A proline flanked by a histidine and a tyrosine marks this site on the CutA homolog from Hexacorallia. It sits in a loop just past the end of a helix, with a second helix and several strand residues nearby. The binder is a 74-residue minibinder. Every structure and every effect on binding described here comes from computation rather than experiment.

Target sequence: MADNSGCGVYSACFITCPNMETAKALARSVVEENIAACVNLIPGITSVYMYEKKFQEDSEVLMMVKTRSSRVPHLVEYIKKNHPYDVPEIISTPIEQGNPAYLSWIGENVPR

Starting binder sequence: GHKKAIEFKVKVLDKNGEDVEATVYAAKDRESGLYEIRTLLEGRIFTGAYAKLEEDLESIAKERAQRILDKLEQ

The predicted pose of the binder on its target:
Amino acid sequence: MADNSGCGVYSACFITCPNMETAKALARSVVEENIAACVNLIPGITSVYMYEKKFQEDSEVLMMVKTRSSRVPHLVEYIKKNHPYDVPEIISTPIEQGNPAYLSWIGENVPR
Amino acid sequence: GHKKAIEFKVKVLDKNGEDVEATVYAAKDRESGLYEIRTLLEGRIFTGAYAKLEEDLESIAKERAQRILDKLEQ
């Protein structure tokens, strides 16, 4: 039987921020509070969308957050409370598989 | 699908009399009708301040940011 250790137990979450200063503050907070094991910050993204019937192109920063899937609701509530946007972009996807040692490390840093 | 907040900066004074800049975000909560103020200061985000009127945002945000910095320095 194949070893599915870590399948769906951990998630990658994506959060868009207006700038690097905001992204760093949120990333620091969620790691310090043990809500996330690690956050990658990806600057230089462009967000394209329609708002009030006009095309928008915003320069933003993308956070990629690694945490336990069971803690994603807590992460969502934390970001909603602390994020500068009225309706912040927060979505997640379960990690299907990866380096087992790294996945175990996520679990060691984030309580259930 | 983003809604932008009002963004501006305020300057407050540290314990040595030196300027410290805070970035402020304010967005109106449709249910309460109040602006929720979020203050980015010293690499952290602080919440819990509100304003009824847009014209009061800067003064309330500056007062809030000063209180935050004072508390951090105690």

Each variant is built from and compared with the reference, the best design so far, which at first is the starting binder. Target residues are identified as such, and all others belong to the binder.

The first variant changes Gly1 to Lys, Lys3 to Tyr and Arg38 to Glu. Gly1 and Lys3, in the N-terminal loop, only graze the target, while Arg38 on strand 3 hydrogen-bonds to the backbone of target Lys81 and His83. The combination is expected to hurt binding. No reliable pose emerges, but one plausible cost is that glutamate cannot donate hydrogen bonds as arginine does.

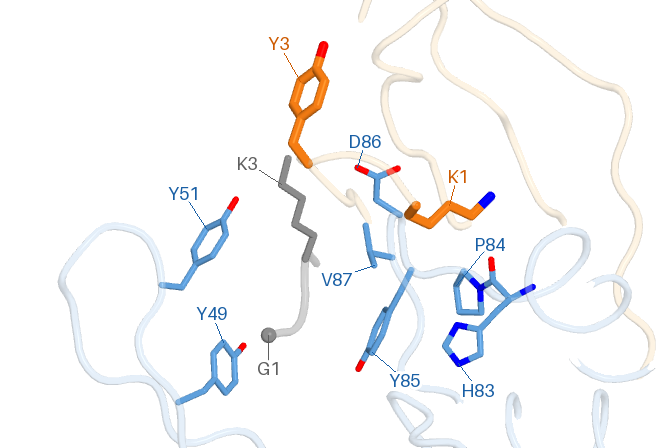
Lys3 to Tyr and Gly1 to Lys, overlaid on the reference pose near target Tyr49, Tyr85, Asp86 and Val87, with old side chains gray, new ones orange and target residues blue. Each close-up shows one of several predicted models, with close polar atoms joined by dashes; the description keeps to bonds found in a majority of the models.

Glu36 to Lys reverses the charge of a strand 3 residue that has no lasting contact with the target. It is expected to help, and the variant becomes the reference. Lys36 finds no steady partner either, although Arg38 now rests against target His83. The contacts do not clearly explain the gain; a longer-range electrostatic effect is possible.

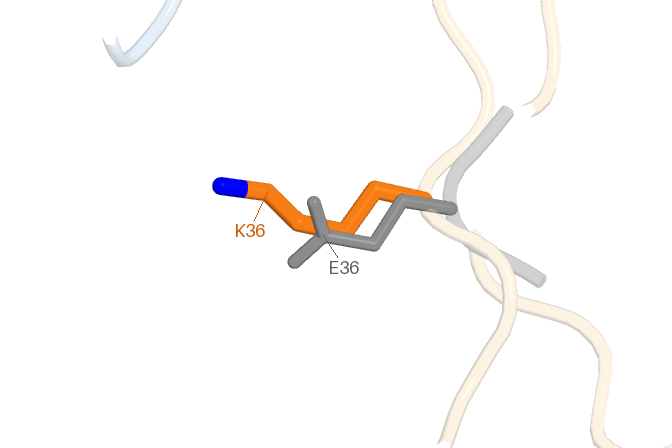
Glu36 to Lys, with no target residue near enough to draw.

Arg38 to Thr is paired with Thr47 to Ser. Arg38 currently bonds to the backbone of target Lys80, Lys81 and His83, and the loop residue Thr47 lies against target Asn82. Together they are expected to help, and both are kept. Thr38 sits against target Pro84, while Ser47 touches target Lys81 and hydrogen-bonds to target Asn82. Lys36 now bonds to the backbone of target Lys80, His83 and Tyr85. A shorter residue at 38 probably lets the lysine reach the helix end, where exposed carbonyls suit a positive charge.

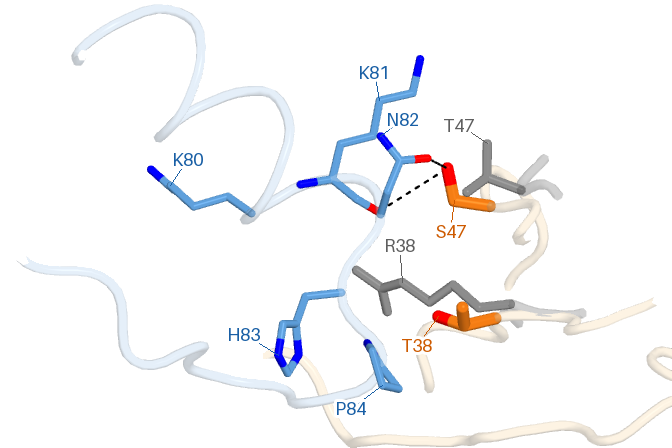
Arg38 to Thr and Thr47 to Ser beside target Lys80 through Pro84.

Tyr25 to Met, Thr38 to Ser and Ser47 to Trp come together. Tyr25, on strand 2, lies against target Pro18 and Pro84 and hydrogen-bonds to target Asn19 and Thr22; Thr38 and Ser47 hold the contacts just described. This set is expected to hurt badly, and the binder cannot be placed with confidence. Poorer cover of the prolines or crowding by tryptophan could be responsible.

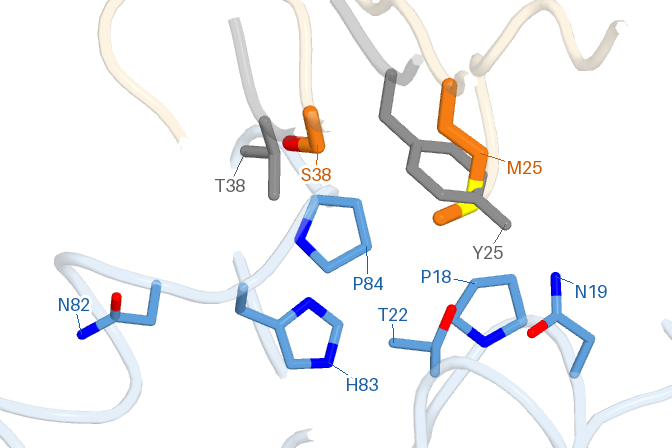
Tyr25 to Met and Thr38 to Ser near target Pro18, Asn19, Thr22 and Pro84.

Gly43 to Tyr alters the loop before strand 4, where glycine just brushes target Ala25 and Arg28. On its own, this substitution is expected to hurt greatly. With no dependable model of the complex, the cause is uncertain, but the turn may need a backbone shape that glycine adopts easily, or may lack room for a ring.

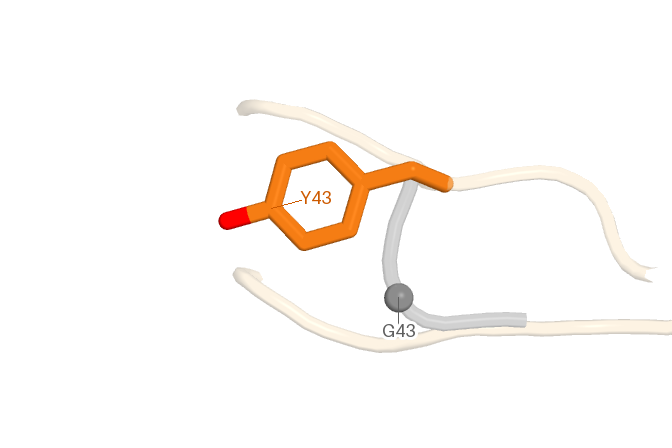
Gly43 to Tyr, with no target residue within drawing range.

Another variant takes Lys4 to Glu, Tyr25 to Ile and Arg30 to Ile. The loop residues Lys4 and Arg30 have only glancing contact around target Asp86, whereas Tyr25 spans target Pro18 and Pro84. The substitutions are expected to hurt. Ile25 retains only target Pro84, and Lys36 trades its backbone bond with target Tyr85 for one with target Lys81. A branched aliphatic side chain seems less able than a flat ring to bridge the prolines, though the loop changes may contribute.

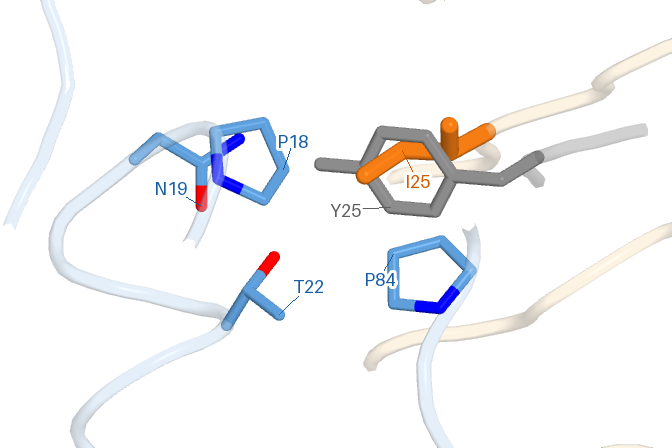
Tyr25 to Ile among target Pro18, Asn19, Thr22 and Pro84.

Tyr25 to Phe removes the hydroxyl from the residue bonded to target Asn19 and Thr22, and Asp29 to Gln replaces a strand 2 residue with no regular partner. The pair is expected to help and passes into the reference. Phe25 still covers both prolines, and Gln29 hydrogen-bonds to target Asp86. Elsewhere, Lys3 gains a salt bridge with target Glu60, and Thr23 a hydrogen bond to target Glu21. The hydroxyl appears dispensable, although the gain could equally come from removing a negative charge near target Asp86.

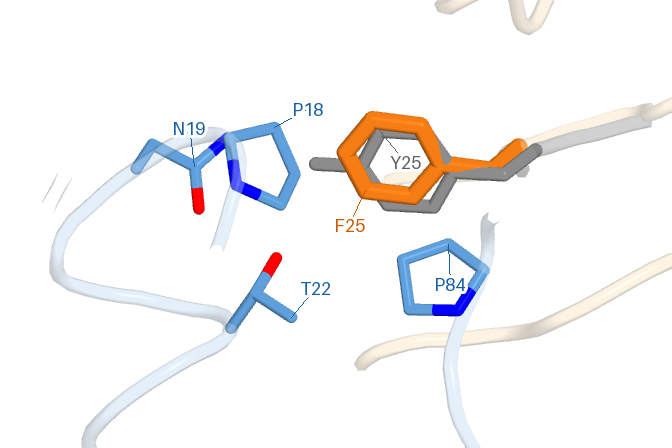
Tyr25 to Phe with target Pro18, Asn19, Thr22 and Pro84.

Arg30 to Ser accompanies Thr38 to Arg. Arg30 skims target Tyr51 and Asp86, and Thr38 rests on target Pro84. These changes are expected to hurt severely. Arg38 lies against target His83 and Pro84 and bonds to the backbone of target Lys80 and His83, the very bonds that Lys36 loses. Lys3 also parts from target Glu60. Arginine and lysine apparently compete for one helix end, so a residue can gain contacts at its neighbour's expense.

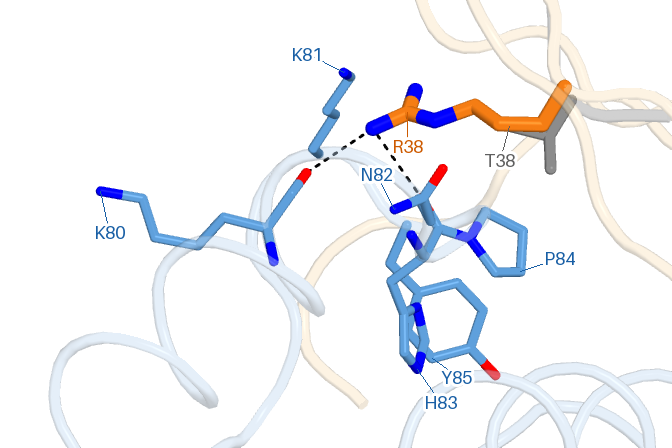
Thr38 to Arg beside target Lys80 through Tyr85.

Phe25 to Ala, Glu42 to Phe and Arg44 to Met span separate patches. Phe25 covers the target prolines, the loop residue Glu42 grazes target Arg28, and Arg44 on strand 4 lies against that like-charged residue while forming a salt bridge with target Glu32. The trio is expected to hurt a great deal and yields no trustworthy pose. Losing the ring and the salt bridge probably outweighs any relief of repulsion between the arginines.

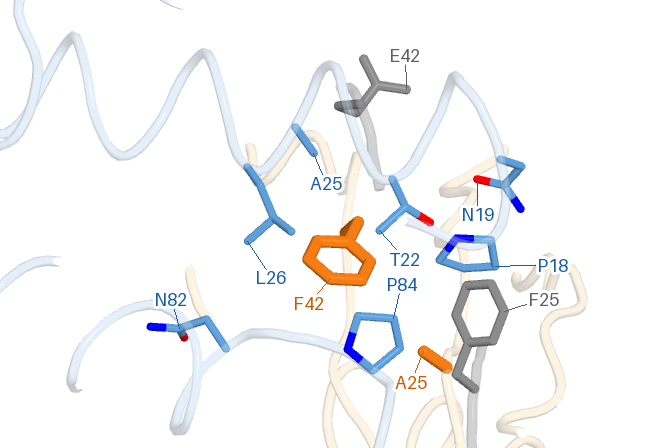
Phe25 to Ala and Glu42 to Phe, overlaid on the reference pose near target Pro18, Thr22, Ala25 and Pro84.

Glu7 to Arg, Lys36 to Met and Leu40 to Tyr all fall on strands. Glu7 only approaches target Asn19, Lys36 bonds to the backbone of target Lys80, Lys81 and His83, and Leu40 leans on target Glu21 and Thr22. Their joint effect is expected to hurt binding sharply. The binder's placement becomes uncertain. Methionine cannot supply lysine's hydrogen bonds, and tyrosine may be too large against the helix, but the effects cannot be separated.

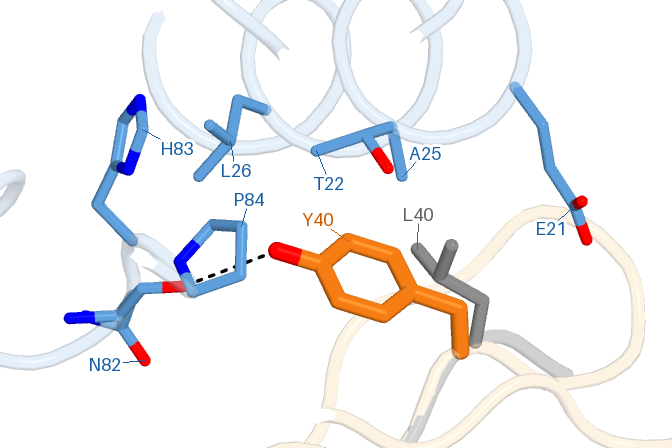
Leu40 to Tyr near target Glu21, Thr22, Ala25 and Leu26.

Lys9 to Met is tried with Ile45 to Leu. Lys9 on strand 1 scarcely reaches target Glu21, while Ile45 on strand 4 fits against target Ala25 and Leu26. This variant is expected to hurt. Leu45 keeps those partners and adds target Thr22, but Leu40 loses that same threonine and Thr23 loses its bond to target Glu21. The altered branching may disturb the fit of neighbouring side chains.

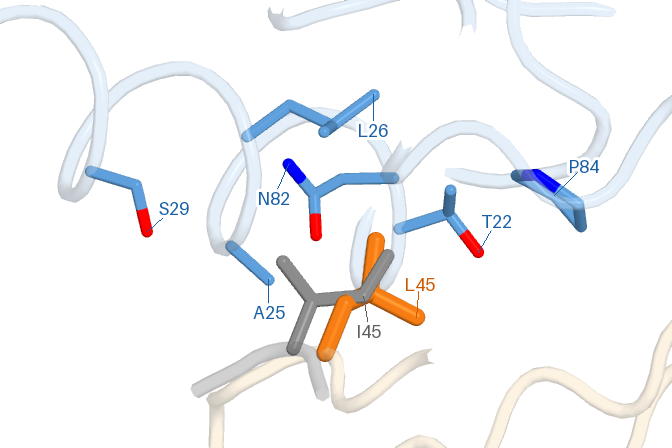
Ile45 to Leu facing target Thr22, Ala25, Leu26 and Ser29.

Lys3 to Val and Glu42 to Trp replace charged loop residues. Lys3 lies along target Tyr49 and Tyr85 and forms salt bridges with target Glu60 and Glu89; Glu42 hardly meets target Arg28. The exchange is expected to hurt. Val3 touches target Asp86 instead, and Trp42 stays marginal. His2 picks up target Tyr49 and Asp58, which apparently does not repay the lost charge pairing.

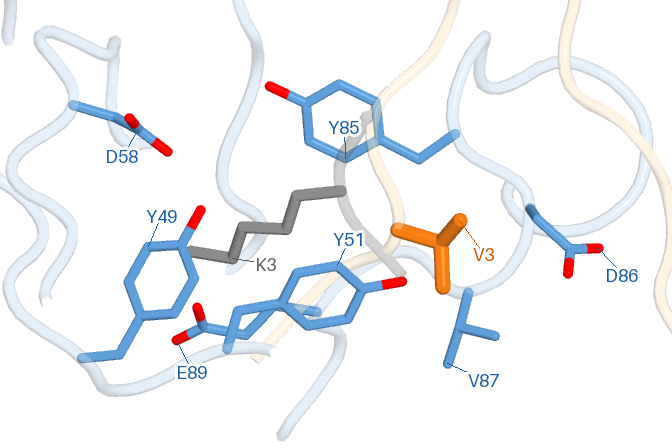
Lys3 to Val near target Tyr49, Tyr85, Asp86 and Glu89.

Glu7 to Gln, Arg30 to Val and Ile45 to Asn alter two peripheral residues and the one seated on target Ala25 and Leu26. They are expected to hurt considerably, and no convincing complex is predicted. The likeliest cause is the polar amide at 45, which would give up water to face a nonpolar patch.

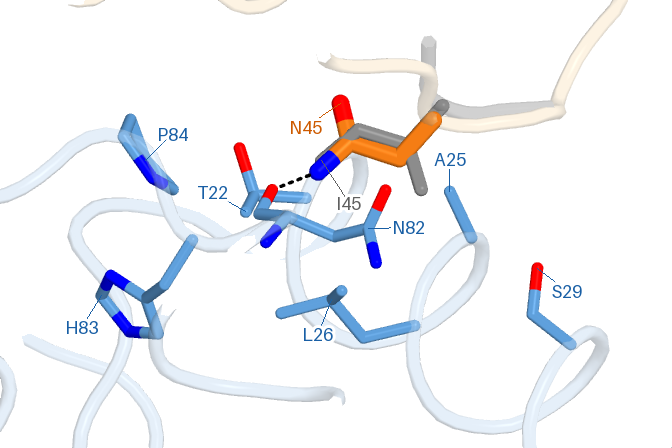
Ile45 to Asn with target Thr22, Ala25, Leu26 and Asn82.

Arg30 to Asn joins Lys36 to Asp. Arg30 sits at the fringe by target Tyr51 and Asp86, while Lys36 bonds to the backbone at the target's helix end. The pair is expected to hurt substantially. Neither new residue keeps a steady contact. Aspartate is short and negative, so it probably suits the carbonyls poorly, in keeping with the earlier preference for lysine over glutamate.

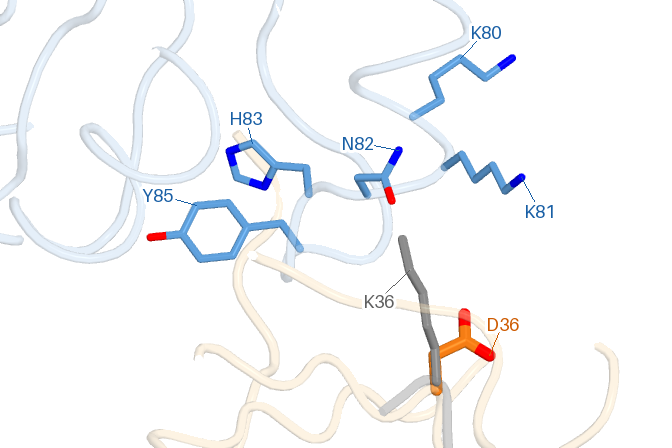
Lys36 to Asp beside target Lys80, Lys81, His83 and Tyr85.

Arg30 to Glu, alone, reverses the charge in light contact with target Tyr51 and Asp86. It is expected to leave binding essentially unchanged, and the reference stays. Glu30 bonds to target Asp86 through its own backbone, and Lys4 gains a salt bridge with target Asp58 as Lys3 loses its bridge with target Glu60. The shifts may cancel. Such tolerance suggests that earlier losses involving position 30 arose mainly from the accompanying substitutions.

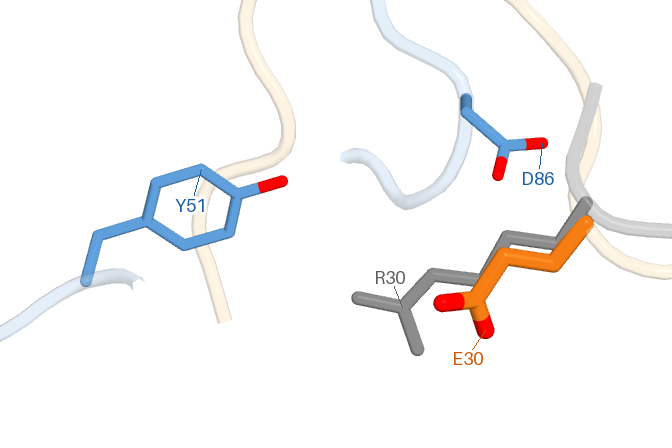
Arg30 to Glu next to target Tyr51 and Asp86.

Ala27 to Thr, Glu42 to Pro and Gly43 to Lys are combined. Ala27 on strand 2 nestles against target Asp86, Glu42 skirts target Arg28, and Gly43 brushes target Ala25 and Arg28. This combination is expected to hurt heavily, leaving the pose unresolved. Adding proline while removing glycine may distort the turn, consistent with Gly43 to Tyr, though threonine could also crowd the target loop.

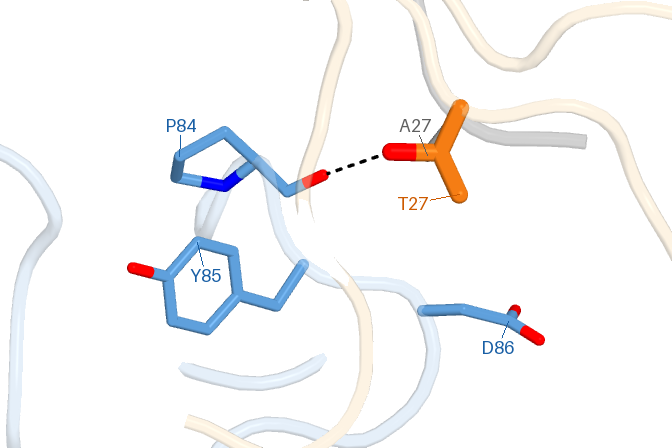
Ala27 to Thr near target Pro84, Tyr85 and Asp86.

Gly1 to Ser, His2 to Pro and Glu7 to Pro reshape the N-terminal region. His2 lies against target Tyr51 and hydrogen-bonds to it, Gly1 grazes target Tyr51 and Val87, and Glu7 skims target Asn19. The set is expected to help, and all three are carried forward. Pro2 stays on the tyrosine without the hydrogen bond, Ser1 remains peripheral, and Pro7 has no steady partner. These contacts do not account for the gain, although proline may usefully stiffen the segment.

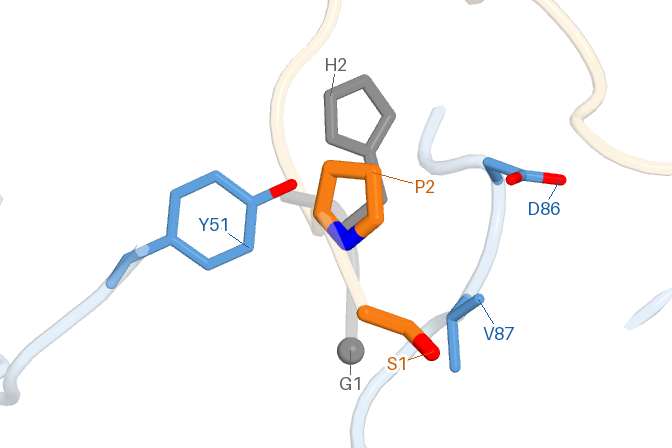
His2 to Pro and Gly1 to Ser near target Tyr51, Asp86 and Val87.

Lys3 to Ile changes only the residue that lies along target Tyr49 and Tyr85 and pairs with target Glu60 and Glu89. It is expected to hurt. Ile3 settles against target Tyr51, Asp86 and Val87, and Lys4 loses a hydrogen bond to target Gln56. As with valine, new packing seems a poor exchange for a long side chain that can pass aromatic rings and deliver a charge to carboxylates.

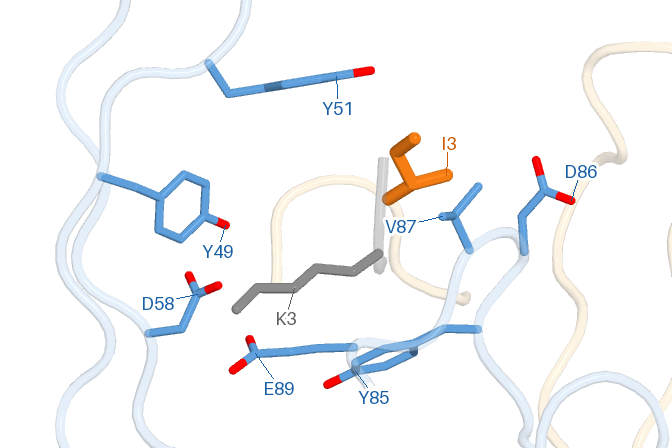
Lys3 to Ile among target Tyr49, Tyr51, Tyr85, Asp86, Val87 and Glu89.

The best design overall is therefore the reference carrying Ser1, Pro2, Pro7, Phe25, Gln29, Lys36, Thr38 and Ser47. Its interface is modelled with confidence, and it is predicted to bind far better than the starting binder.

Final binder sequence: SPKKAIPFKVKVLDKNGEDVEATVFAAKQRESGLYKITTLLEGRIFSGAYAKLEEDLESIAKERAQRILDKLEQ

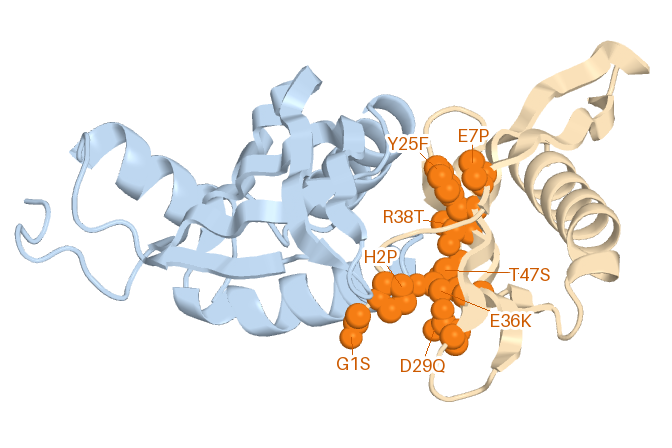
The final complex, with the target pale blue, the binder pale orange and side chains that differ from the start as orange spheres.

The predictions favor a binder that covers the target's prolines and brings a positive charge to the adjoining helix end. This means an aromatic ring at 25 across target Pro18 and Pro84, a lysine at 36 for the backbone of target Lys80, Lys81 and His83, and a compact residue such as threonine at 38 that leaves the lysine room. Ser47 adds a hydrogen bond to target Asn82. Along the other helix, the favored design sets aliphatic Leu40 against target Glu21 and Thr22, and Ile45 against target Ala25 and Leu26, with Thr23 bonded to target Glu21 and Arg44 paired with target Glu32. Near the N-terminus, lysine at 3 suits the target's cluster of tyrosines and glutamates.

Single substitutions support Lys3, Lys36 and Gly43, and indicate that position 30 tolerates a charge reversal; the other preferences rest on combined changes or modelled contacts. With that caution, the predictions favor avoiding branched nonpolar residues at 3, nonaromatic residues at 25, acids at 36, a competing arginine at 38, bulky replacements for glycine at 43 and a polar side chain at 45.